Q: The target is a YbaK/aminoacyl-tRNA synthetase-associated domain-containing protein from Enterococcaceae.

Target sequence: MLEQAKVAGTVILNQEDGHKKFLVKKISNQVELVMADIDSEYTSLACILNEFRDEVHLNTKDMDLVELTNVNIGKDKMPLFVFSLEEEKDNLNLDTDIFFWEEPAILREVLQNFQISGVPYLT

Starting minibinder: SLENLSLREQRRILQRFAEESSPAGKNEVYARLAERSGRTAEEPRRMFNDEPAAFKRLVAETGGFELLAQV

The predicted pose of the binder on its target:
């Protein structure tokens, strides 16, 4: 059948006390990366940014790209983009049923092939 | 030429390119990257979508960050 190309992403929330949390998607007791379909009219990077803006309701203008890599999720290999975002009043409450800020340990459980290049962003 | 860019500066240029450049501007950049590297125009486009680290390396190797920054 038709195969839909996908892109994955997460956001490092830099908290005021120096701790970090990571954006995850929780569906049916499963924790995943945020994912978007890749539209032929947009780059994969733009597609994941649009997902953060339109579905997670983050201000993507405040986000800085910090990592570009690929990830294996099940049998699928897809691009992964990691961003950083500074904690503010308006981004602590995501006002959704499925997107959450979680501890680094939870993200590590999600990621089996994630590589962190250069500077560590996990505690 | 932007030959001495830090990794942070490179990522910022990529993010702006993805967010702000028009489809026509993107296609022009892919064509010029392809020309500089002996590739078809489809290859840089596919790399940016599927293998973003490889795309960043291609841009660096071809001196292409100035192209991305201009569109």

A: All structures and binding outcomes here are computed predictions, not assay measurements.

Q: If E51D goes into the binder, is the complex more or less stable?

A: Far less stable, by prediction. The binder's loop residue E51 forms a salt bridge with target K77. Aspartate keeps the charge but is one carbon shorter, so reach may matter, though the variant cannot be placed reliably enough to tell. E51 stays.

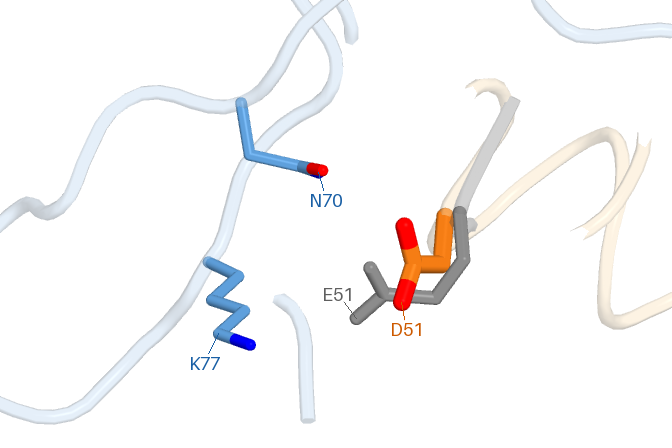
E51D, with the old side chain gray, the new one orange, and target N70 and K77 blue. Each close-up shows one of several predicted models, with close polar atoms joined by dashes; some don't hold up in repeat predictions, and the text doesn't count them.

Q: Could L7P give the binder a tighter hold?

A: Yes, a tighter predicted hold, and it becomes the best design so far. Neither residue at this helix 1 position steadily touches the target, and binder K56 loses contact with target L68, so the contacts leave the gain unexplained.

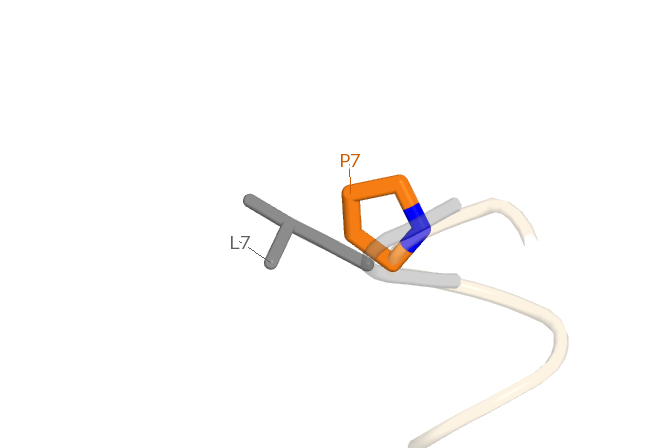
L7P, with no target residue near enough to draw.

Q: Tell me what L14I with D50E does to affinity.

A: It raises predicted affinity, and both are kept. In helix 1, L14 only grazes target L45 and L68, whereas isoleucine settles against L68, perhaps a better hydrophobic fit. Position 50 keeps its backbone hydrogen bond to target N70. Binder R12 loses a salt bridge to target D64, and binder F48 leaves target L45. Neither substitution can be credited alone.

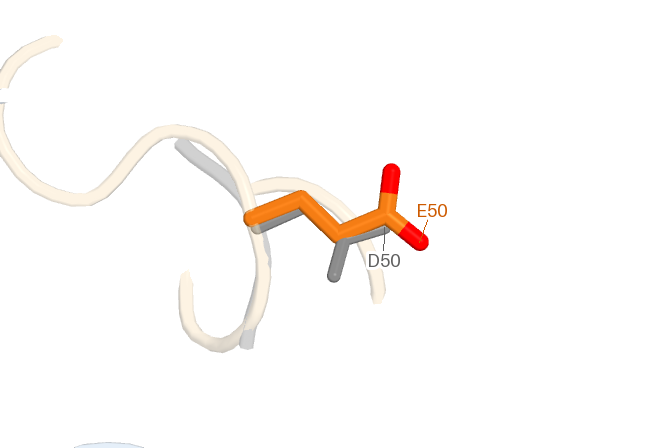
D50E, with no target residue within drawing range.

Q: Give a verdict on F48W with E51D: tighter, looser, or the same binding?

A: Much looser, as modelled, and neither is kept. In helix 3, F48 rests against target T43, but the variant has no dependable placement to compare. Tryptophan may be too bulky, yet E51D is already damaging alone and could explain the loss.

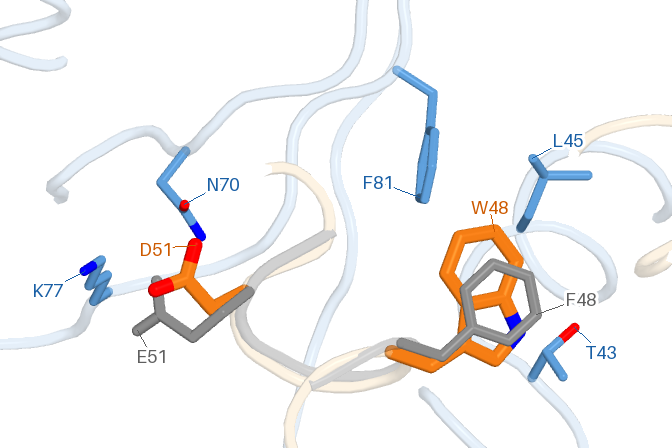
F48W and E51D near target T43, L45, N70, K77 and F81.

Q: Would R11V with A18H make the complex more or less stable?

A: Less stable in the prediction, so both are dropped. Valine preserves R11's packing against target L65, V66 and L68 but cannot hydrogen-bond to the L65 backbone. Histidine keeps A18's contact with target L45, adds A46 and hydrogen-bonds to T43. Binder E19 and K26 lose their contacts, and the losses apparently outweigh gains that include a salt bridge from binder K56 to target E67.

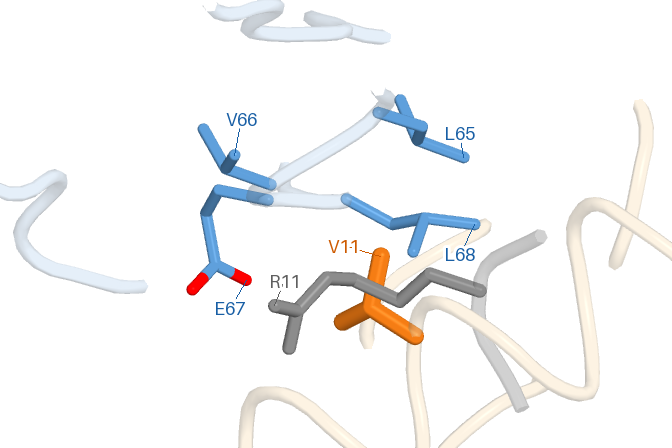
R11V beside target L65, V66, E67 and L68.

Q: Could E50V tighten the hold?

A: No, the computed hold is far looser, so E50 stays. The backbone hydrogen bond to target N70 survives, and the contacts offer no explanation. Valine branches close to the backbone, which may suit this end of helix 3 poorly.

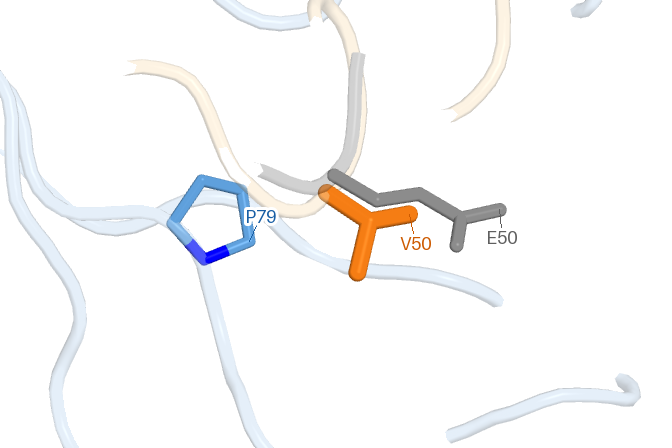
E50V near target P79.

Q: What do A18Y and E19L together do to affinity?

A: They lower predicted affinity sharply and are discarded. Tyrosine extends position 18's contacts from target L45 to L68 and F81, while leucine trades E19's contact with target L49 for L45 and L65. However, binder Q15 loses its hydrogen bond to target M63, and binder R11 and K26 leave target L68 and T43, respectively. The added bulk may displace neighbouring contacts.

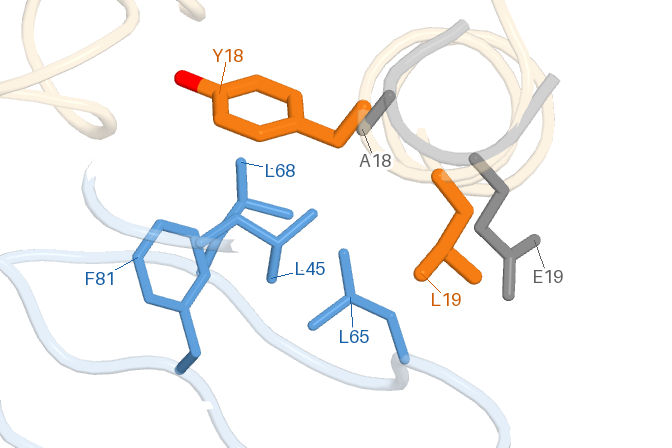
A18Y and E19L among target L45, L65, L68 and F81, with the old binder laid onto the new pose.

Q: What is the verdict on R11K with F48A?

A: Looser predicted binding, so neither carries forward. Lysine hydrogen-bonds to the backbone of target V66 instead of L65, and both it and binder I14 lose touch with target L68, though binder K56 gains it. Alanine makes a backbone hydrogen bond to target S44 but lacks the ring that covered T43. Either change could be responsible.

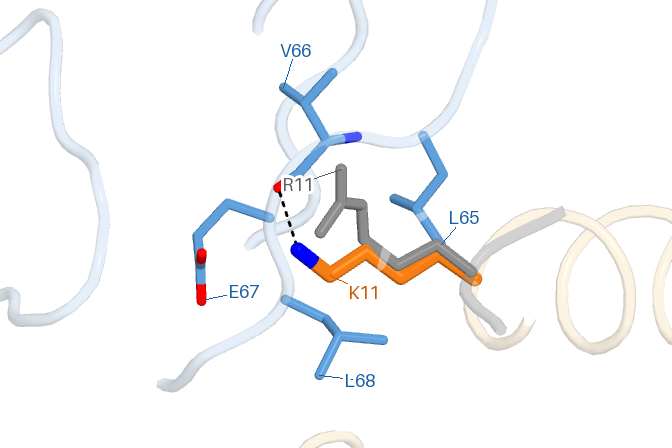
R11K beside target L65, V66, E67 and L68.

Q: With P52L and A53G, is the complex more or less stable?

A: It is predicted to be far less stable, with no trustworthy arrangement, and both are dropped. At the start of helix 4, P52 nestles against target L68, P79 and F81, while binder A53 only brushes L68. Leucine may fit that patch poorly, and glycine may loosen the helix.

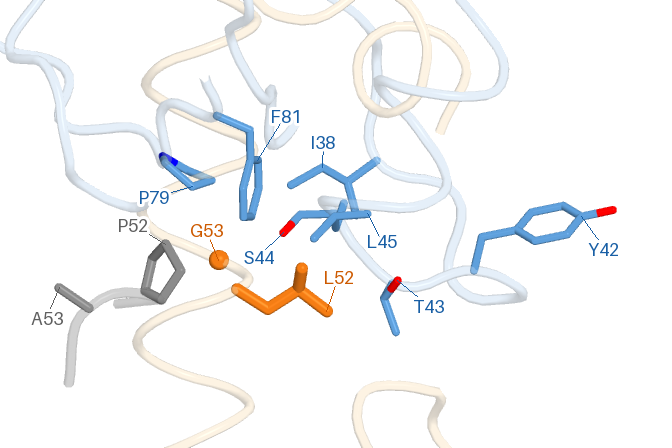
P52L and A53G laid onto the earlier design's pose, with target residues including L45, P79 and F81.

Q: Could R12K with N49I give a tighter hold?

A: No, a much looser one is expected, so neither stays. Binder R12 has no steady partner here, but N49 in helix 3 hydrogen-bonds with target S44, including its backbone. Isoleucine lacks the amide side chain for such bonding, a plausible cause, although the variant's placement is uncertain.

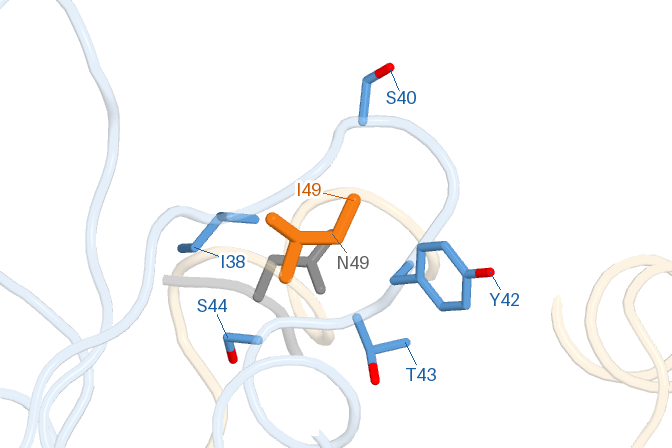
N49I near target I38, S40, Y42, T43 and S44.

Q: Tell me what Q15R with E50Y does to affinity.

A: It raises predicted affinity greatly, making this the best design so far. Binder Q15 touches target L65 and hydrogen-bonds to the M63 and L65 backbones; the longer arginine bonds to the T60 and M63 backbones and lies against L49. Tyrosine keeps position 50's backbone bond to target N70 and adds packing against A5 and I38. Binder R12 also regains its salt bridge with target D64. Both substitutions may help, but this trial cannot separate them.

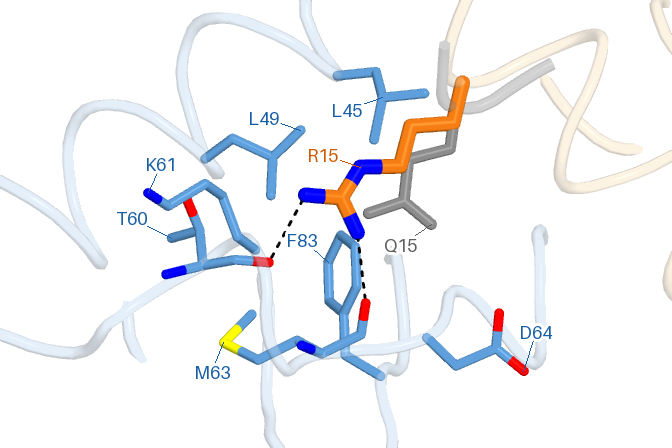
Q15R among target residues including L49, T60, M63 and D64.

Q: Give a verdict on F48Y with P52M.

A: Far looser, as computed, and both are set aside. No reliable complex emerges. Tyrosine adds a hydroxyl to the ring that meets target T43, while flexible methionine replaces the rigid proline against target L68, P79 and F81. Either might spoil the fit.

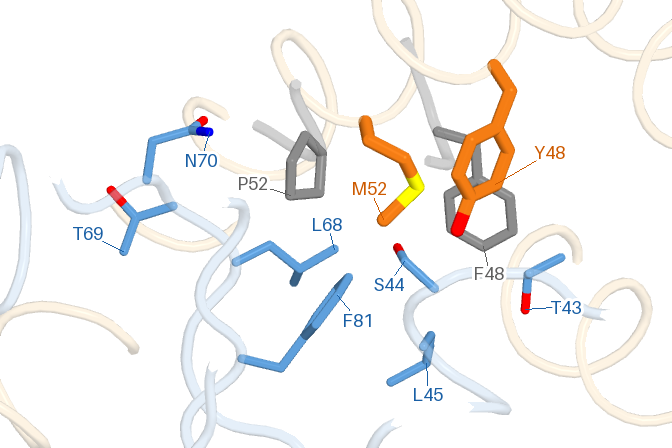
P52M and F48Y laid onto the earlier design's pose, near target T43, L45, L68 and F81.

Q: If R15Q and Y50M go in, is the complex more or less stable?

A: Less stable by prediction, so R15 and Y50 remain. Glutamine returns to target M63 and L65, giving up T60 and L49. Methionine retains the backbone bond to target N70 but loses the ring's contacts with A5 and I38. This suggests that the extra reach matters at one or both positions.

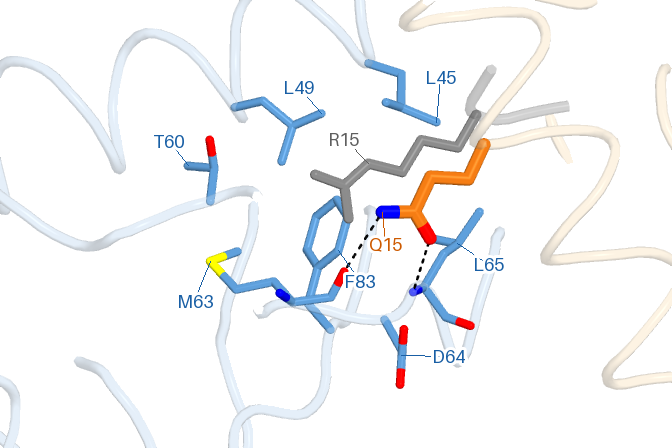
R15Q among target residues including L49, T60, M63 and L65.

Q: Could R12N with P52N strengthen the hold?

A: No, the modelled hold is far looser, with no credible placement, and neither is kept. Neutral asparagine cannot replace R12's salt bridge to target D64, and at binder position 52 it would bring a polar amide to a hydrophobic patch. Both are plausible costs.

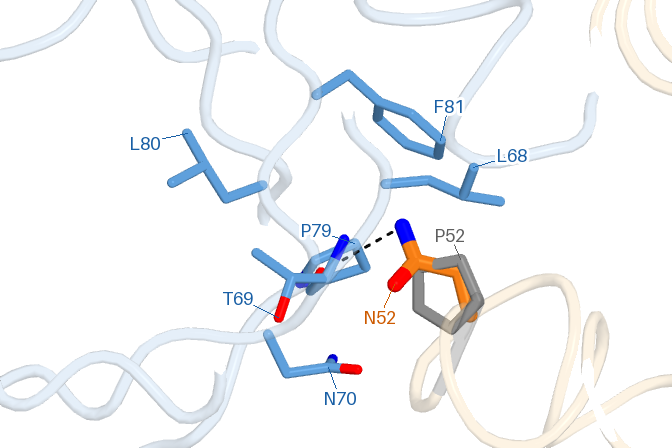
P52N near target L68, N70, P79 and F81.

Q: What does R11Y with P52L do to affinity?

A: It lowers predicted affinity greatly, and both are rejected. The binder sits differently: tyrosine touches target L45, D64 and L65 and bonds to the backbone of M63 rather than L65. Leucine leaves proline's patch for target L122. The original arrangement may depend on one or both replaced residues.

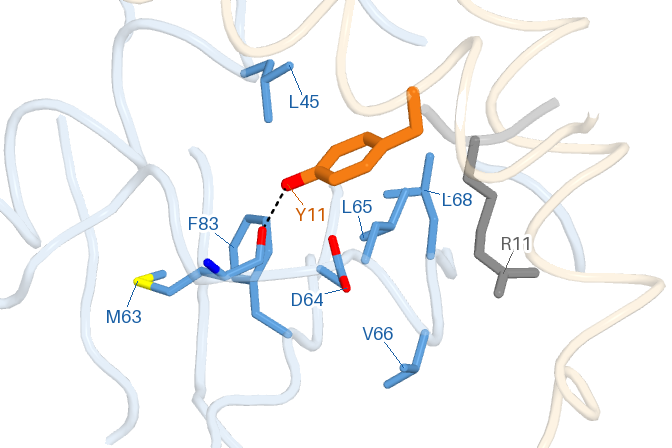
R11Y among target residues including L45, M63, D64 and L65.

Q: And R15E with F48E: tighter, looser, or the same?

A: Much looser in the prediction, so neither is adopted. Binder E15 touches target L65 but cannot donate arginine's hydrogen bonds to the T60 and M63 backbones, and nearby D64 may repel it. Binder E48 still meets target T43, while binder I14 and K26 lose their contacts.

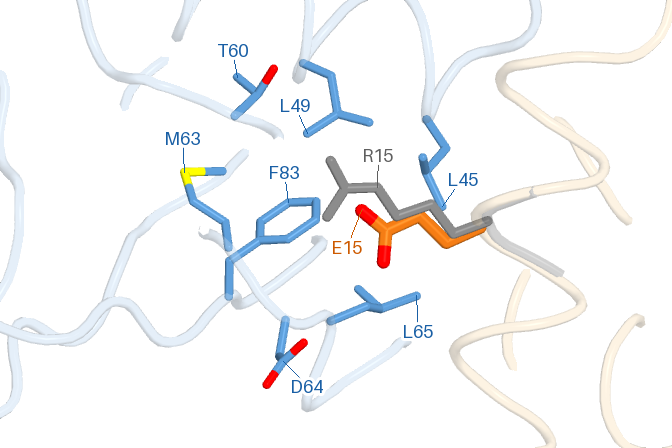
R15E near target T60, M63, D64 and L65.

Q: Which design is best overall?

A: The one carrying L7P, L14I, Q15R and D50Y, the last by way of glutamate. It is predicted to bind far better than the start, with a confidently modelled interface.

Final sequence: SLENLSPREQRRIIRRFAEESSPAGKNEVYARLAERSGRTAEEPRRMFNYEPAAFKRLVAETGGFELLAQV

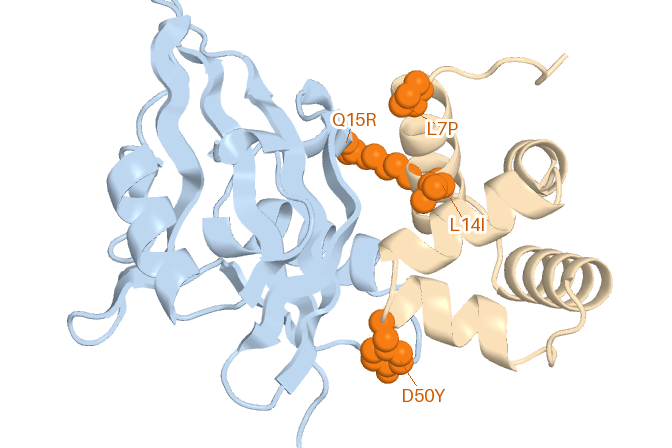
The final complex, with the target pale blue, the binder pale orange, and side chains differing from the start as orange spheres.

Q: What does this target want from a binder?

A: In helix 1, the predictions favor arginines: R8 and R12 pair with target D64, while R11 and R15 combine nonpolar packing with hydrogen bonds to the target's backbone. Hydrophobic I14 and small A18 meet target L68 and L45, supported by binder E19 and K26 against target L49 and T43.

Further along the binder, they favor aromatic F48 against target T43, an amide at 49 for target S44, tyrosine at 50 for target A5 and I38, glutamate at 51 for target K77, and compact P52 against target L68, P79 and F81.

The clearest things to avoid are aspartate at 51 and valine at 50, each unfavorable alone. The predictions also disfavor replacing binder R11, F48, N49 or P52, enlarging A18, or making position 15 acidic, though that evidence comes only from paired substitutions.